# Exploring a minibinder against a Halobacteriales thioesterase domain

The target is a thioesterase domain-containing protein from Halobacteriales.

Target sequence: MDIEAFFEGMPFADLLGVEVTEAADGHAEGRLEIREELSWNQDRLMAHGGVTFTLADTVGGAALVSLNDQPVPTIDMRIDYLSAGTGDLYAEADVVRNGSDVGTVDVSVYDEDDEHVADARGVYKTG

Starting minibinder: DEERRLKSILKYAIHRSRRKSNPKAAAEFKAILDEVKREGYSEELAKKFVALAKKYGQRVSKLGLN

Modelled complex:
Amino acid sequence: MDIEAFFEGMPFADLLGVEVTEAADGHAEGRLEIREELSWNQDRLMAHGGVTFTLADTVGGAALVSLNDQPVPTIDMRIDYLSAGTGDLYAEADVVRNGSDVGTVDVSVYDEDDEHVADARGVYKTG
Amino acid sequence: DEERRLKSILKYAIHRSRRKSNPKAAAEFKAILDEVKREGYSEELAKKFVALAKKYGQRVSKLGLN
């Protein structure tokens, strides 16, 4: 499966502008170009927490897809919003466990100034 | 617009270079970003980015410059 093309074709990822830029060997990376429609702040480009969540969820899933070569539905994700980020967002994910039924992933999110915006742990259905 | 997109892609390339502990790559991408900020978008600057991304193994087609 061409993992980047699969996520590129996902309607919700396309709507938000979530781009998976690398997915191999249980590691994935992605980015989101901020725009006014995604901001919670009227005066600054600050991604709504739901946008950050979507980026983390998508990139986390891509890391597991890179090991399973098939879609992995999300079971759960816990996200900690560590700081108010500004501008574009960047995510990187690493698989923690690739089980026969359930897999888990750690995700880190940064903004364009390398501020650590969020950390997440995702749980996905692998079997 | 092309200028906004090129700046966005350059900022991301800098971030990725820093995350991989490659300050030389980050500095080279930053030099291009600074030129775009001074002079605006040009095909020559976009080509410089593409060449540099290939040099450092960052995929260009997923960055929207293909």
């Amino acid at each position: 499966m061409d993992i980047e093309a699969f996520f590129e074709g996902m309607p919700f990822a396309d709507l938000l502008g979530v781009e998976v830029t690398e997915a191999a060997d249980g590691h994935a990376e992605g980015r989101l170009e901020i725009r006014e429609e995604l901001s919670w702040n009227q005066d600054r480009l600050m991604a709504h927490g739901g946008v950050t969540f979507t980026l983390a969820d998508t990139v986390g899933g891509a890391a597991l897809v890179s090991l399973n070569d098939q879609p992995v539905p999300t079971i759960d994700m816990r996200i900690d919003y560590l700081s108010a980020g500004t501008g574009d967002l960047y995510a990187e994910a690493d698989v923690v466990r690739n089980g026969s039924d359930v897999g888990t992933v750690d995700v880190s999110v940064y903004d364009e100034d390398d501020e650590h915006v969020a950390d997440a742990r995702g749980v996905y259905k692998t079997g | 617009d092309e200028e906004r997109r090129l700046k966005s892609i350059l900022k991301y390339a800098i971030h990725r270079s820093r995350r991989k502990s490659n300050p030389k790559a980050a500095a080279e991408f930053k030099a291009i970003l600074d030129e775009v900020k001074r002079e605006g978008y040009s095909e020559e600057l976009a080509k410089k980015f593409v060449a540099l991304a290939k040099k450092y193994g960052q995929r260009v087609s997923k960055l929207g410059l293909n």

However plausible they look, the structures and binding effects described here are computed predictions, not measurements.

## S8→H + R16→S + R59→Y

In the binder's first helix, S8 hydrogen-bonds to target R31 and D88, and R16 forms salt bridges with target E22 and E29. Binder loop residue R59 pairs with target E4. What happens when all three change?

Result: The variant ranks far lower than the parent sequence, meaning the best design so far, which is replaced only when a variant outranks it. No reliable binding pose emerges. Losing two positive charges that face glutamates plausibly contributes.

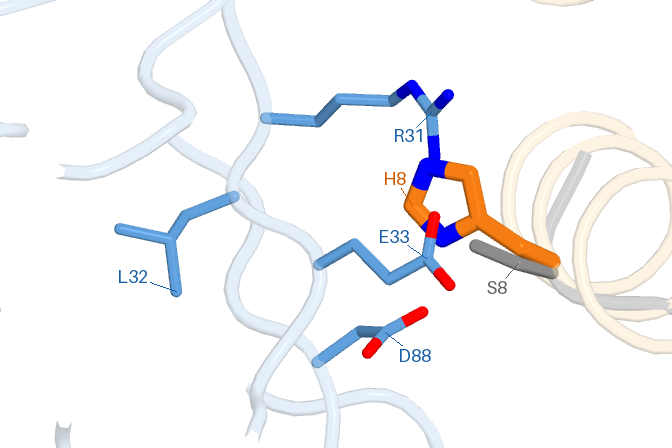
S8→H on the parent's pose, with the old side chain gray, the new one orange, and target R31, E33 and D88 blue. Here and below, any dashes link polar atoms that lie close in one sampled model; a bond that most other predictions lack is treated as absent in the text.

## K11→E + H15→V + K62→Y

Binder K11 and loop residue K62 pair with target E112 and E8, respectively. H15 lies against target Y90 and Y110 and hydrogen-bonds to D114. How does this trio of replacements fare?

Result: It ranks far lower and cannot be placed with confidence. Repulsion between the new glutamate and target E112 is one possible cause.

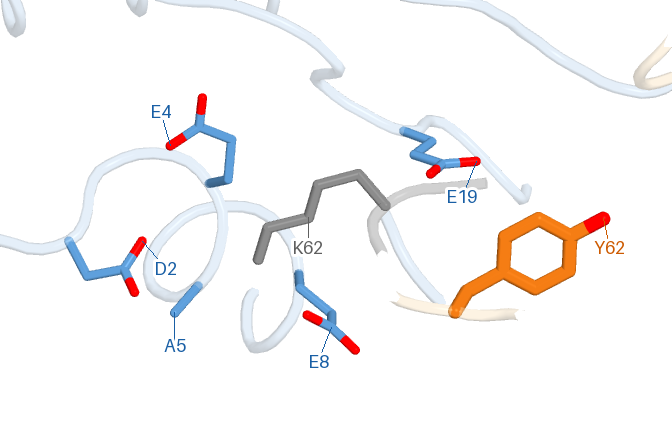
K62→Y on the parent's pose, near target E4, E8 and E19.

## K62→H

What if only the binder's K62 changes, trading its salt bridge to target E8 for a histidine ring?

Result: The ranking is about the same, so K62 stays. Histidine rests against target E19 and T21, which may offset the lost charge pair.

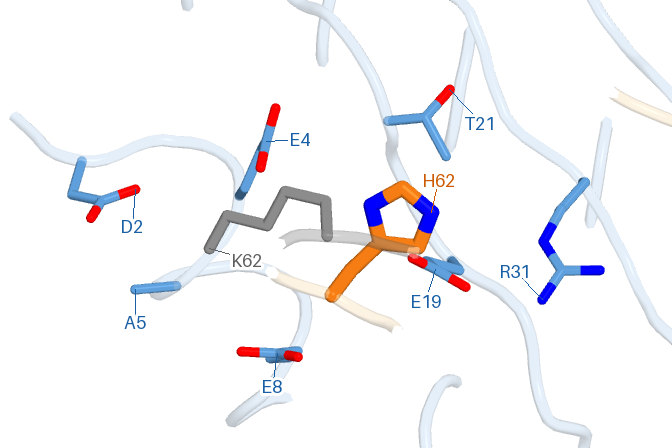
K62→H with target E8, E19 and T21.

## K62→T

Threonine is small and neutral. How does it compare with the lysine that reaches target E8?

Result: This variant also ranks about level, and K62 again stays. T62 touches target T21, while binder R5 gains a salt bridge to target E33. The bridge to E8 appears dispensable.

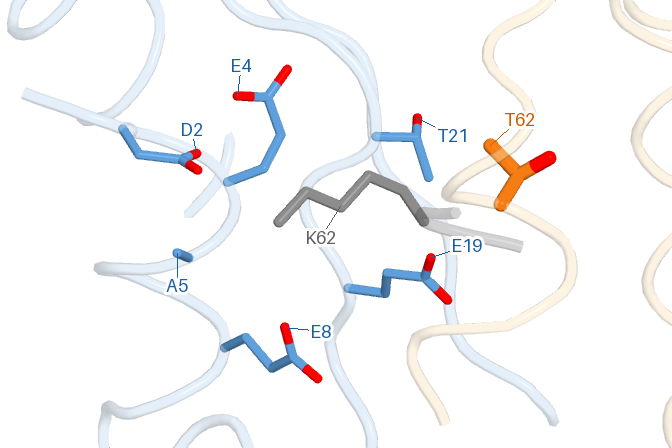
K62→T with target E8, E19 and T21.

## S8→A + K20→E + K62→R

Binder S8 hydrogen-bonds to target R31 and D88, while K20, further along the helix, pairs with target E29 and K62 with target E8. What comes of replacing them together?

Result: The design ranks far lower. A8 only grazes the target and E20 has no lasting partner, although R62 reaches target E4 and the V20 backbone. Binder H15 and R18 lose their bonds to target D114. The missing hydroxyl and reversed charge probably outweigh the contacts gained.

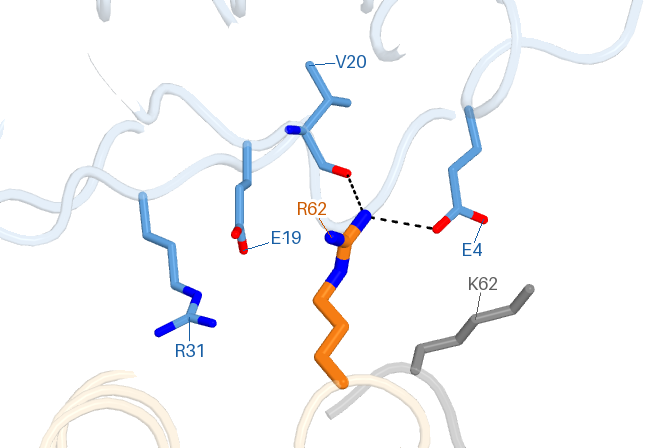
K62→R with target E4, E19, V20 and R31.

## R4→Q + Y12→A + K62→L

Binder Y12 sits mid-helix against target T21, R31 and Y90, hydrogen-bonding to T21. Near the helix's start, R4 brushes target E33, while K62 pairs with target E8. What do three smaller side chains do?

Result: The variant ranks lower. The pose shifts, A12 touches only target T21, and binder S8 and K11 lose their links to target D88 and E112. The tyrosine ring may help hold the helix in register, though it does not change alone here.

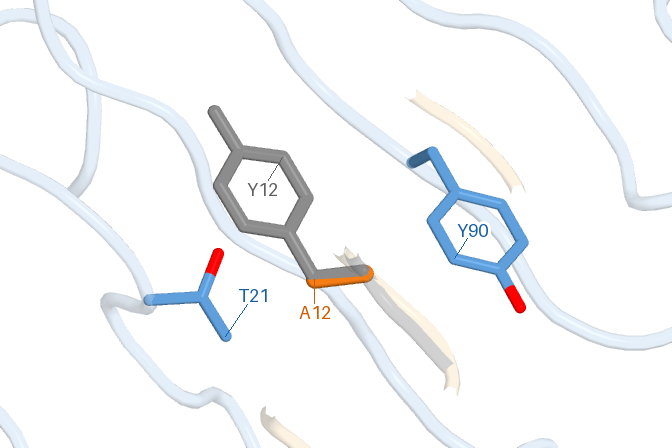
Y12→A with target T21 and Y90.

## R4→M + R5→E + Y12→K

Binder R5 lies near target R31, another positive charge. R4 skims target E33, and Y12 nestles among target T21, R31 and Y90. How does redistributing charge here play out?

Result: Far lower is where this variant ranks, with no dependable pose. Glutamate could suit target R31, but lysine at position 12 removes a ring and may introduce fresh repulsion from that same arginine.

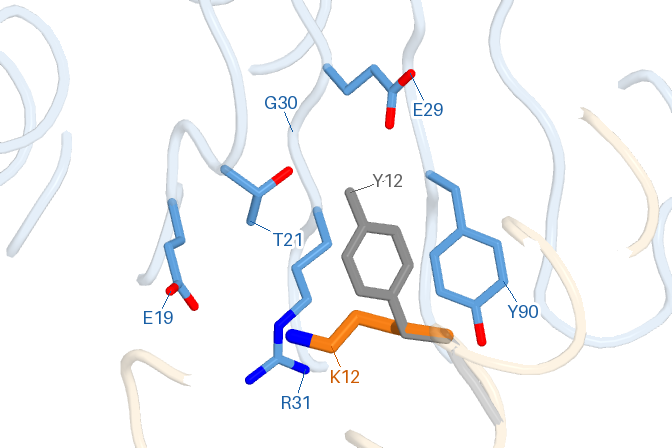
Y12→K on the parent's pose, among target T21, R31 and Y90.

## R4→K + H15→R + K62→F

Binder H15 contacts target Y90, Y110 and D114, while R4 lightly touches target E33 and K62 bridges to target E8. What follows from replacing these three?

Result: The combination ranks far lower, and its placement is uncertain. A long, flexible arginine may fit poorly where histidine's compact ring meets two tyrosines.

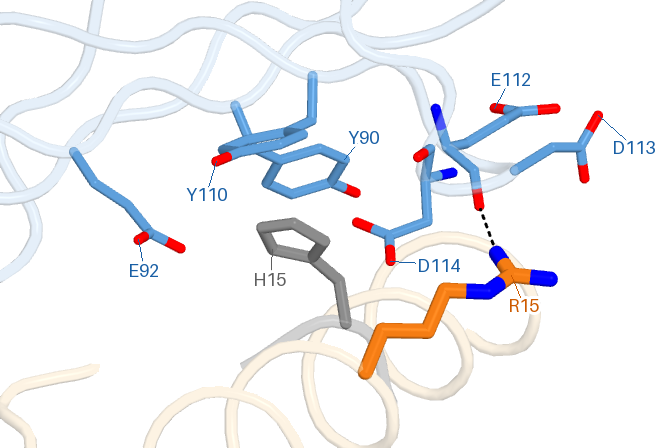
H15→R with target Y90, Y110 and D114.

## Y12→F

Binder Y12 leans on target T21, R31 and Y90 and hydrogen-bonds to T21. Does deleting just its hydroxyl matter?

Result: The variant ranks far lower, without a trustworthy pose. This single replacement points to the hydroxyl, which probably anchors the ring through hydrogen bonding on this polar surface.

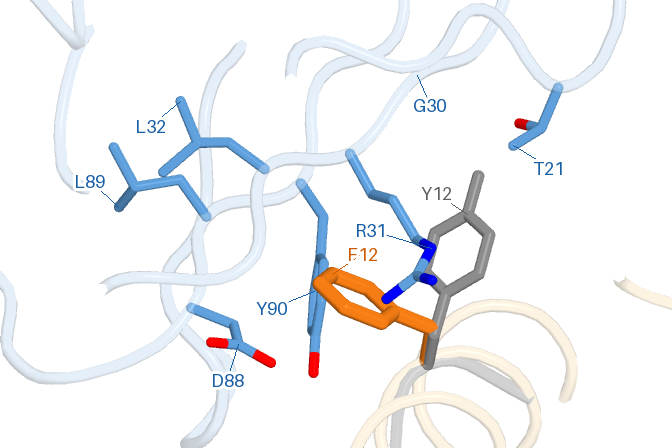
Y12→F on the parent's pose, among target T21, R31 and Y90.

## K11→L + Y12→I + R16→E

Binder K11 pairs with target E112, Y12 contacts target T21, R31 and Y90, and R16 pairs with target E22 and E29. How do two aliphatic residues and an acid compare?

Result: They rank far lower, in a different pose. L11 meets target Y90, E112 and D114, I12 meets target E29 and E92, and E16 finds no stable partner. The new packing seems a poor substitute for tyrosine and complementary charges.

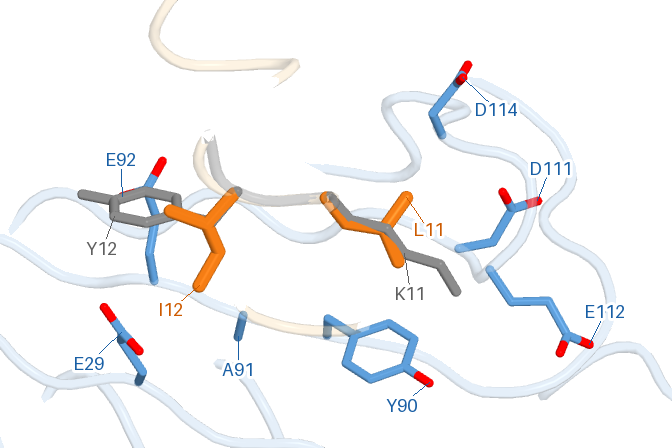
Y12→I and K11→L with target E29, Y90, E92 and E112.

## R5→H + K20→R + K62→F

Binder R5 sits close to the target's positive R31, while K20 and K62 pair with target E29 and E8. Where does this set land?

Result: It ranks higher and becomes the parent sequence. H5 hydrogen-bonds to target E33, R20 bridges both target E22 and E29, and F62 makes no persistent contact. Relieved repulsion and arginine's broader charged tip could both help, but their shares cannot be separated.

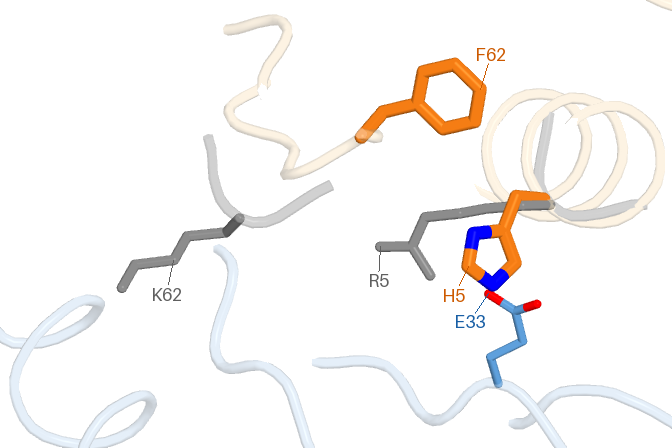
K62→F and R5→H, shown with target E33.

## S8→V + R16→E + R19→K

On the binder's helix, R19 pairs with target E92 and both lies against and hydrogen-bonds to Y110. S8 bonds to target R31 and D88, and R16 to target E22 and E29. How does the new parent sequence respond?

Result: The variant ranks far lower, with no convincing pose. Placing E16 opposite two target glutamates is a likely liability, as is losing serine's hydroxyl.

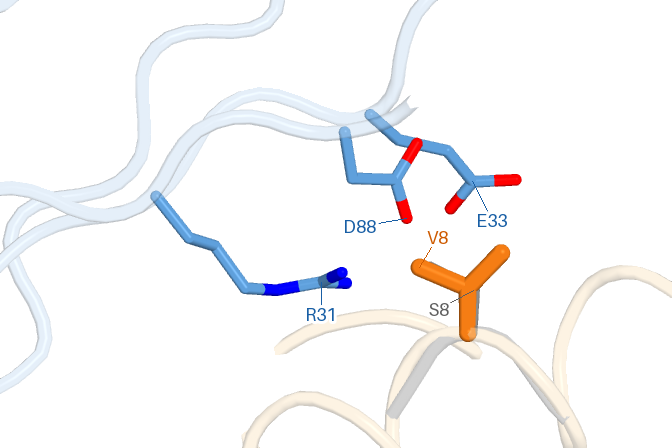
S8→V on the parent's pose, near target R31, E33 and D88.

## Y12→W

Binder Y12 retains its contacts with target T21, R31 and Y90, now including a backbone hydrogen bond with Y90. What does a larger ring do?

Result: Tryptophan ranks lower. It covers the same target residues plus E29 but makes neither hydrogen bond, suggesting that extra surface cannot replace tyrosine's polar contacts.

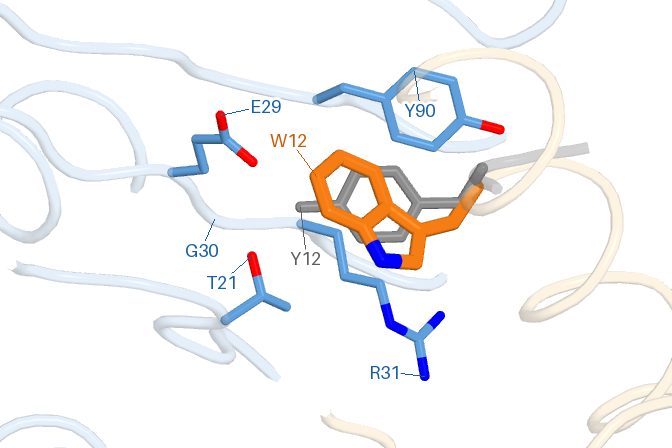
Y12→W with target T21, E29, R31 and Y90.

## I9→T + Y12→K + R19→N

Binder I9 grazes target R31, one helical turn from Y12 and its contacts with target T21, R31 and Y90. R19 engages target E92 and Y110. What is the effect of changing all three?

Result: This design ranks far lower and has no well-defined pose. Lysine lacks the ring, and neutral asparagine is probably too short to stand in for arginine.

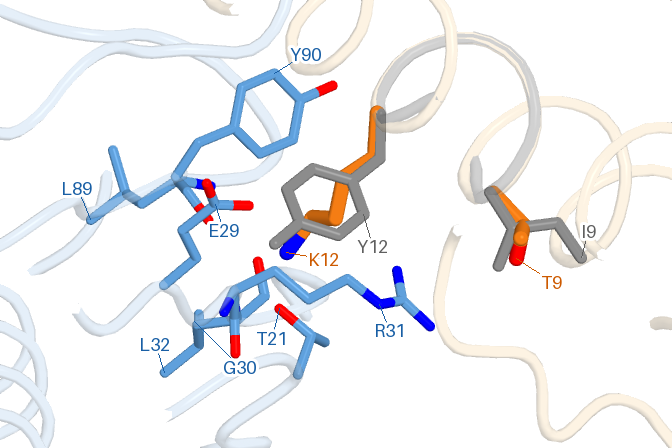
Y12→K and I9→T on the parent's pose, near target T21, R31 and Y90.

## R4→E + R16→W + R18→Y

These helix arginines all form salt bridges in the parent sequence: R4 with target E33, R16 with target E22 and E29, and R18 with target D114. How do an acid and two aromatics fare?

Result: The variant ranks lower. Binder E4 and W16 make only glancing contact, Y18 makes none consistently, and binder H15 and R19 let go of target Y110. Reduced charge complementarity is the likely explanation.

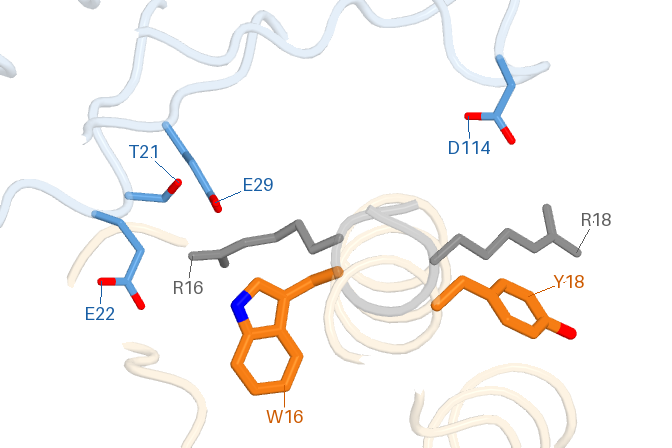
R16→W and R18→Y with target E22, E29 and D114.

## R4→K + R18→K + R59→K

Binder R4 and R18 pair with target E33 and D114, while R59 now rests against target E4. What happens when each becomes lysine?

Result: The variant ranks higher, and all three replacements carry forward. K18 keeps the bridge to target D114, while K4 and K59 only brush the target, so the contacts do not explain the gain. With K4 and F62 both accepted, H15→R becomes the main suspect in the earlier variant that combined them.

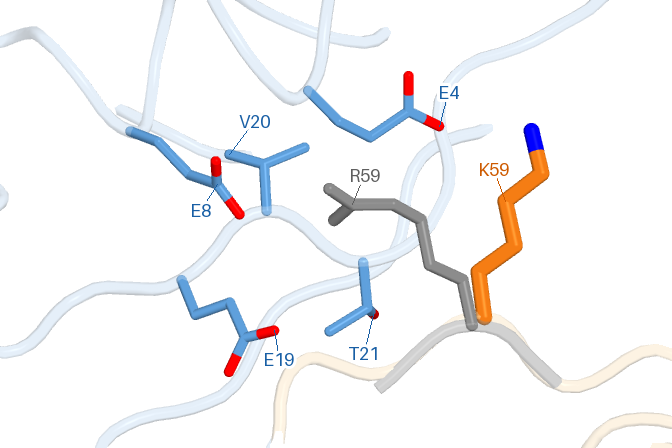
R59→K with target E4, E19 and T21.

## S8→F

Binder S8 hydrogen-bonds to target R31 and D88 and sits against E33. How does a bulky hydrophobic ring compare?

Result: Phenylalanine ranks lower. It touches target R31, L32, E33 and D88, but serine's hydrogen bonds disappear, along with one each from binder H5, Y12 and S61. This spot seems to prefer something small and polar.

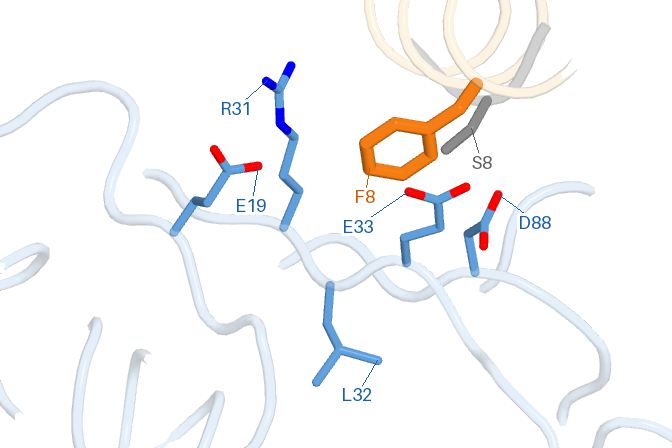
S8→F with target R31, L32, E33 and D88.

## R19→L

Binder R19 combines a salt bridge to target E92 with packing and a hydrogen bond at Y110. What if it becomes leucine?

Result: The design ranks far lower, and no reliable pose is found. Leucine offers packing alone, so arginine's charge, reach or hydrogen bonding likely matters.

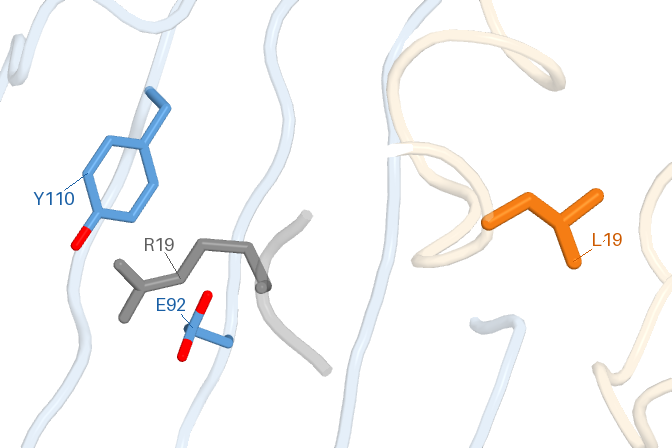
R19→L on the parent's pose, beside target E92 and Y110.

## H5→S

Binder H5 hydrogen-bonds to target E33. What does shrinking it to serine do?

Result: The variant ranks higher and becomes the parent sequence. S5 scarcely reaches target E33, and binder S61 loses a backbone hydrogen bond with target E19, but binder K4 gains one to the backbone of target I34. A smaller side chain may let the start of the helix settle differently.

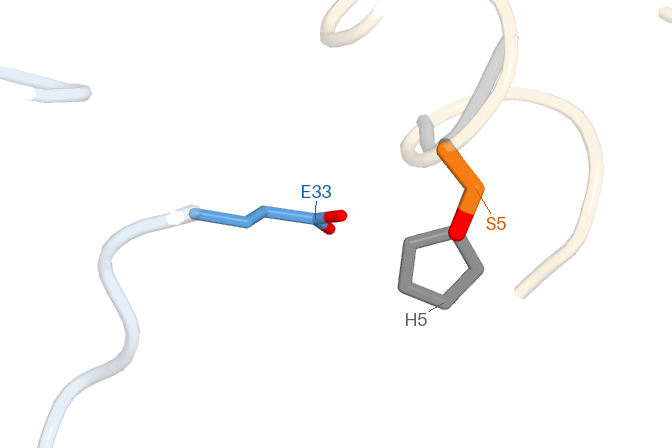
H5→S with target E33.

## What this target wants from a binder

The best design carries R4→K + R5→S + R18→K + K20→R + R59→K + K62→F. It ranks far higher than the start and has a confidently predicted interface.

Best sequence: DEEKSLKSILKYAIHRSKRRSNPKAAAEFKAILDEVKREGYSEELAKKFVALAKKYGQKVSFLGLN

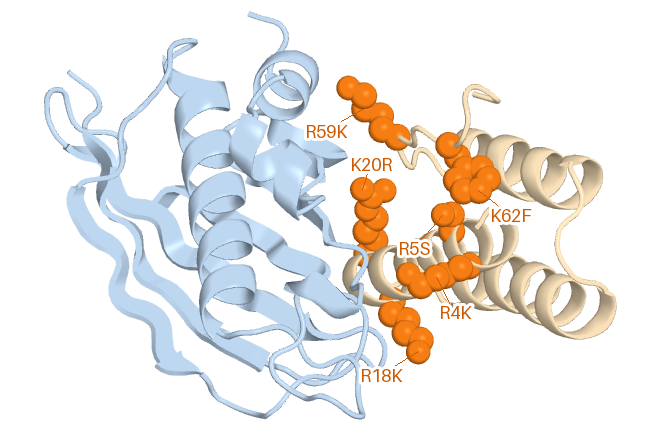
The whole final complex, with the target pale blue, the binder pale orange, and side chains that differ from the start as orange spheres.

The predictions favor a positively charged helix laid across the target's acidic strands and loops. At its center, binder position 12 wants tyrosine, offering both a ring and a hydroxyl to the patch formed by target T21, R31 and Y90. Position 19 favors arginine against target E92 and Y110, and position 8 a small hydrogen-bonding serine beside target R31 and D88. Histidine appears to suit position 15, against target Y90 and Y110, though that evidence comes only from combined replacements.

Around this core, the favored designs keep positive side chains: K11 for target E112, R16 and R20 for target E22 and E29, and K18 for target D114. The edges look more flexible. Serine outranks histidine at binder position 5, lysine is accepted at 4 and 59, and loop position 62 tolerates several chemistries.

For stronger predicted binding, avoid putting acids opposite the target's glutamates or exchanging the core's hydrogen bonds for hydrophobic bulk. Even a replacement as conservative as tyrosine to phenylalanine can cost the modelled pose.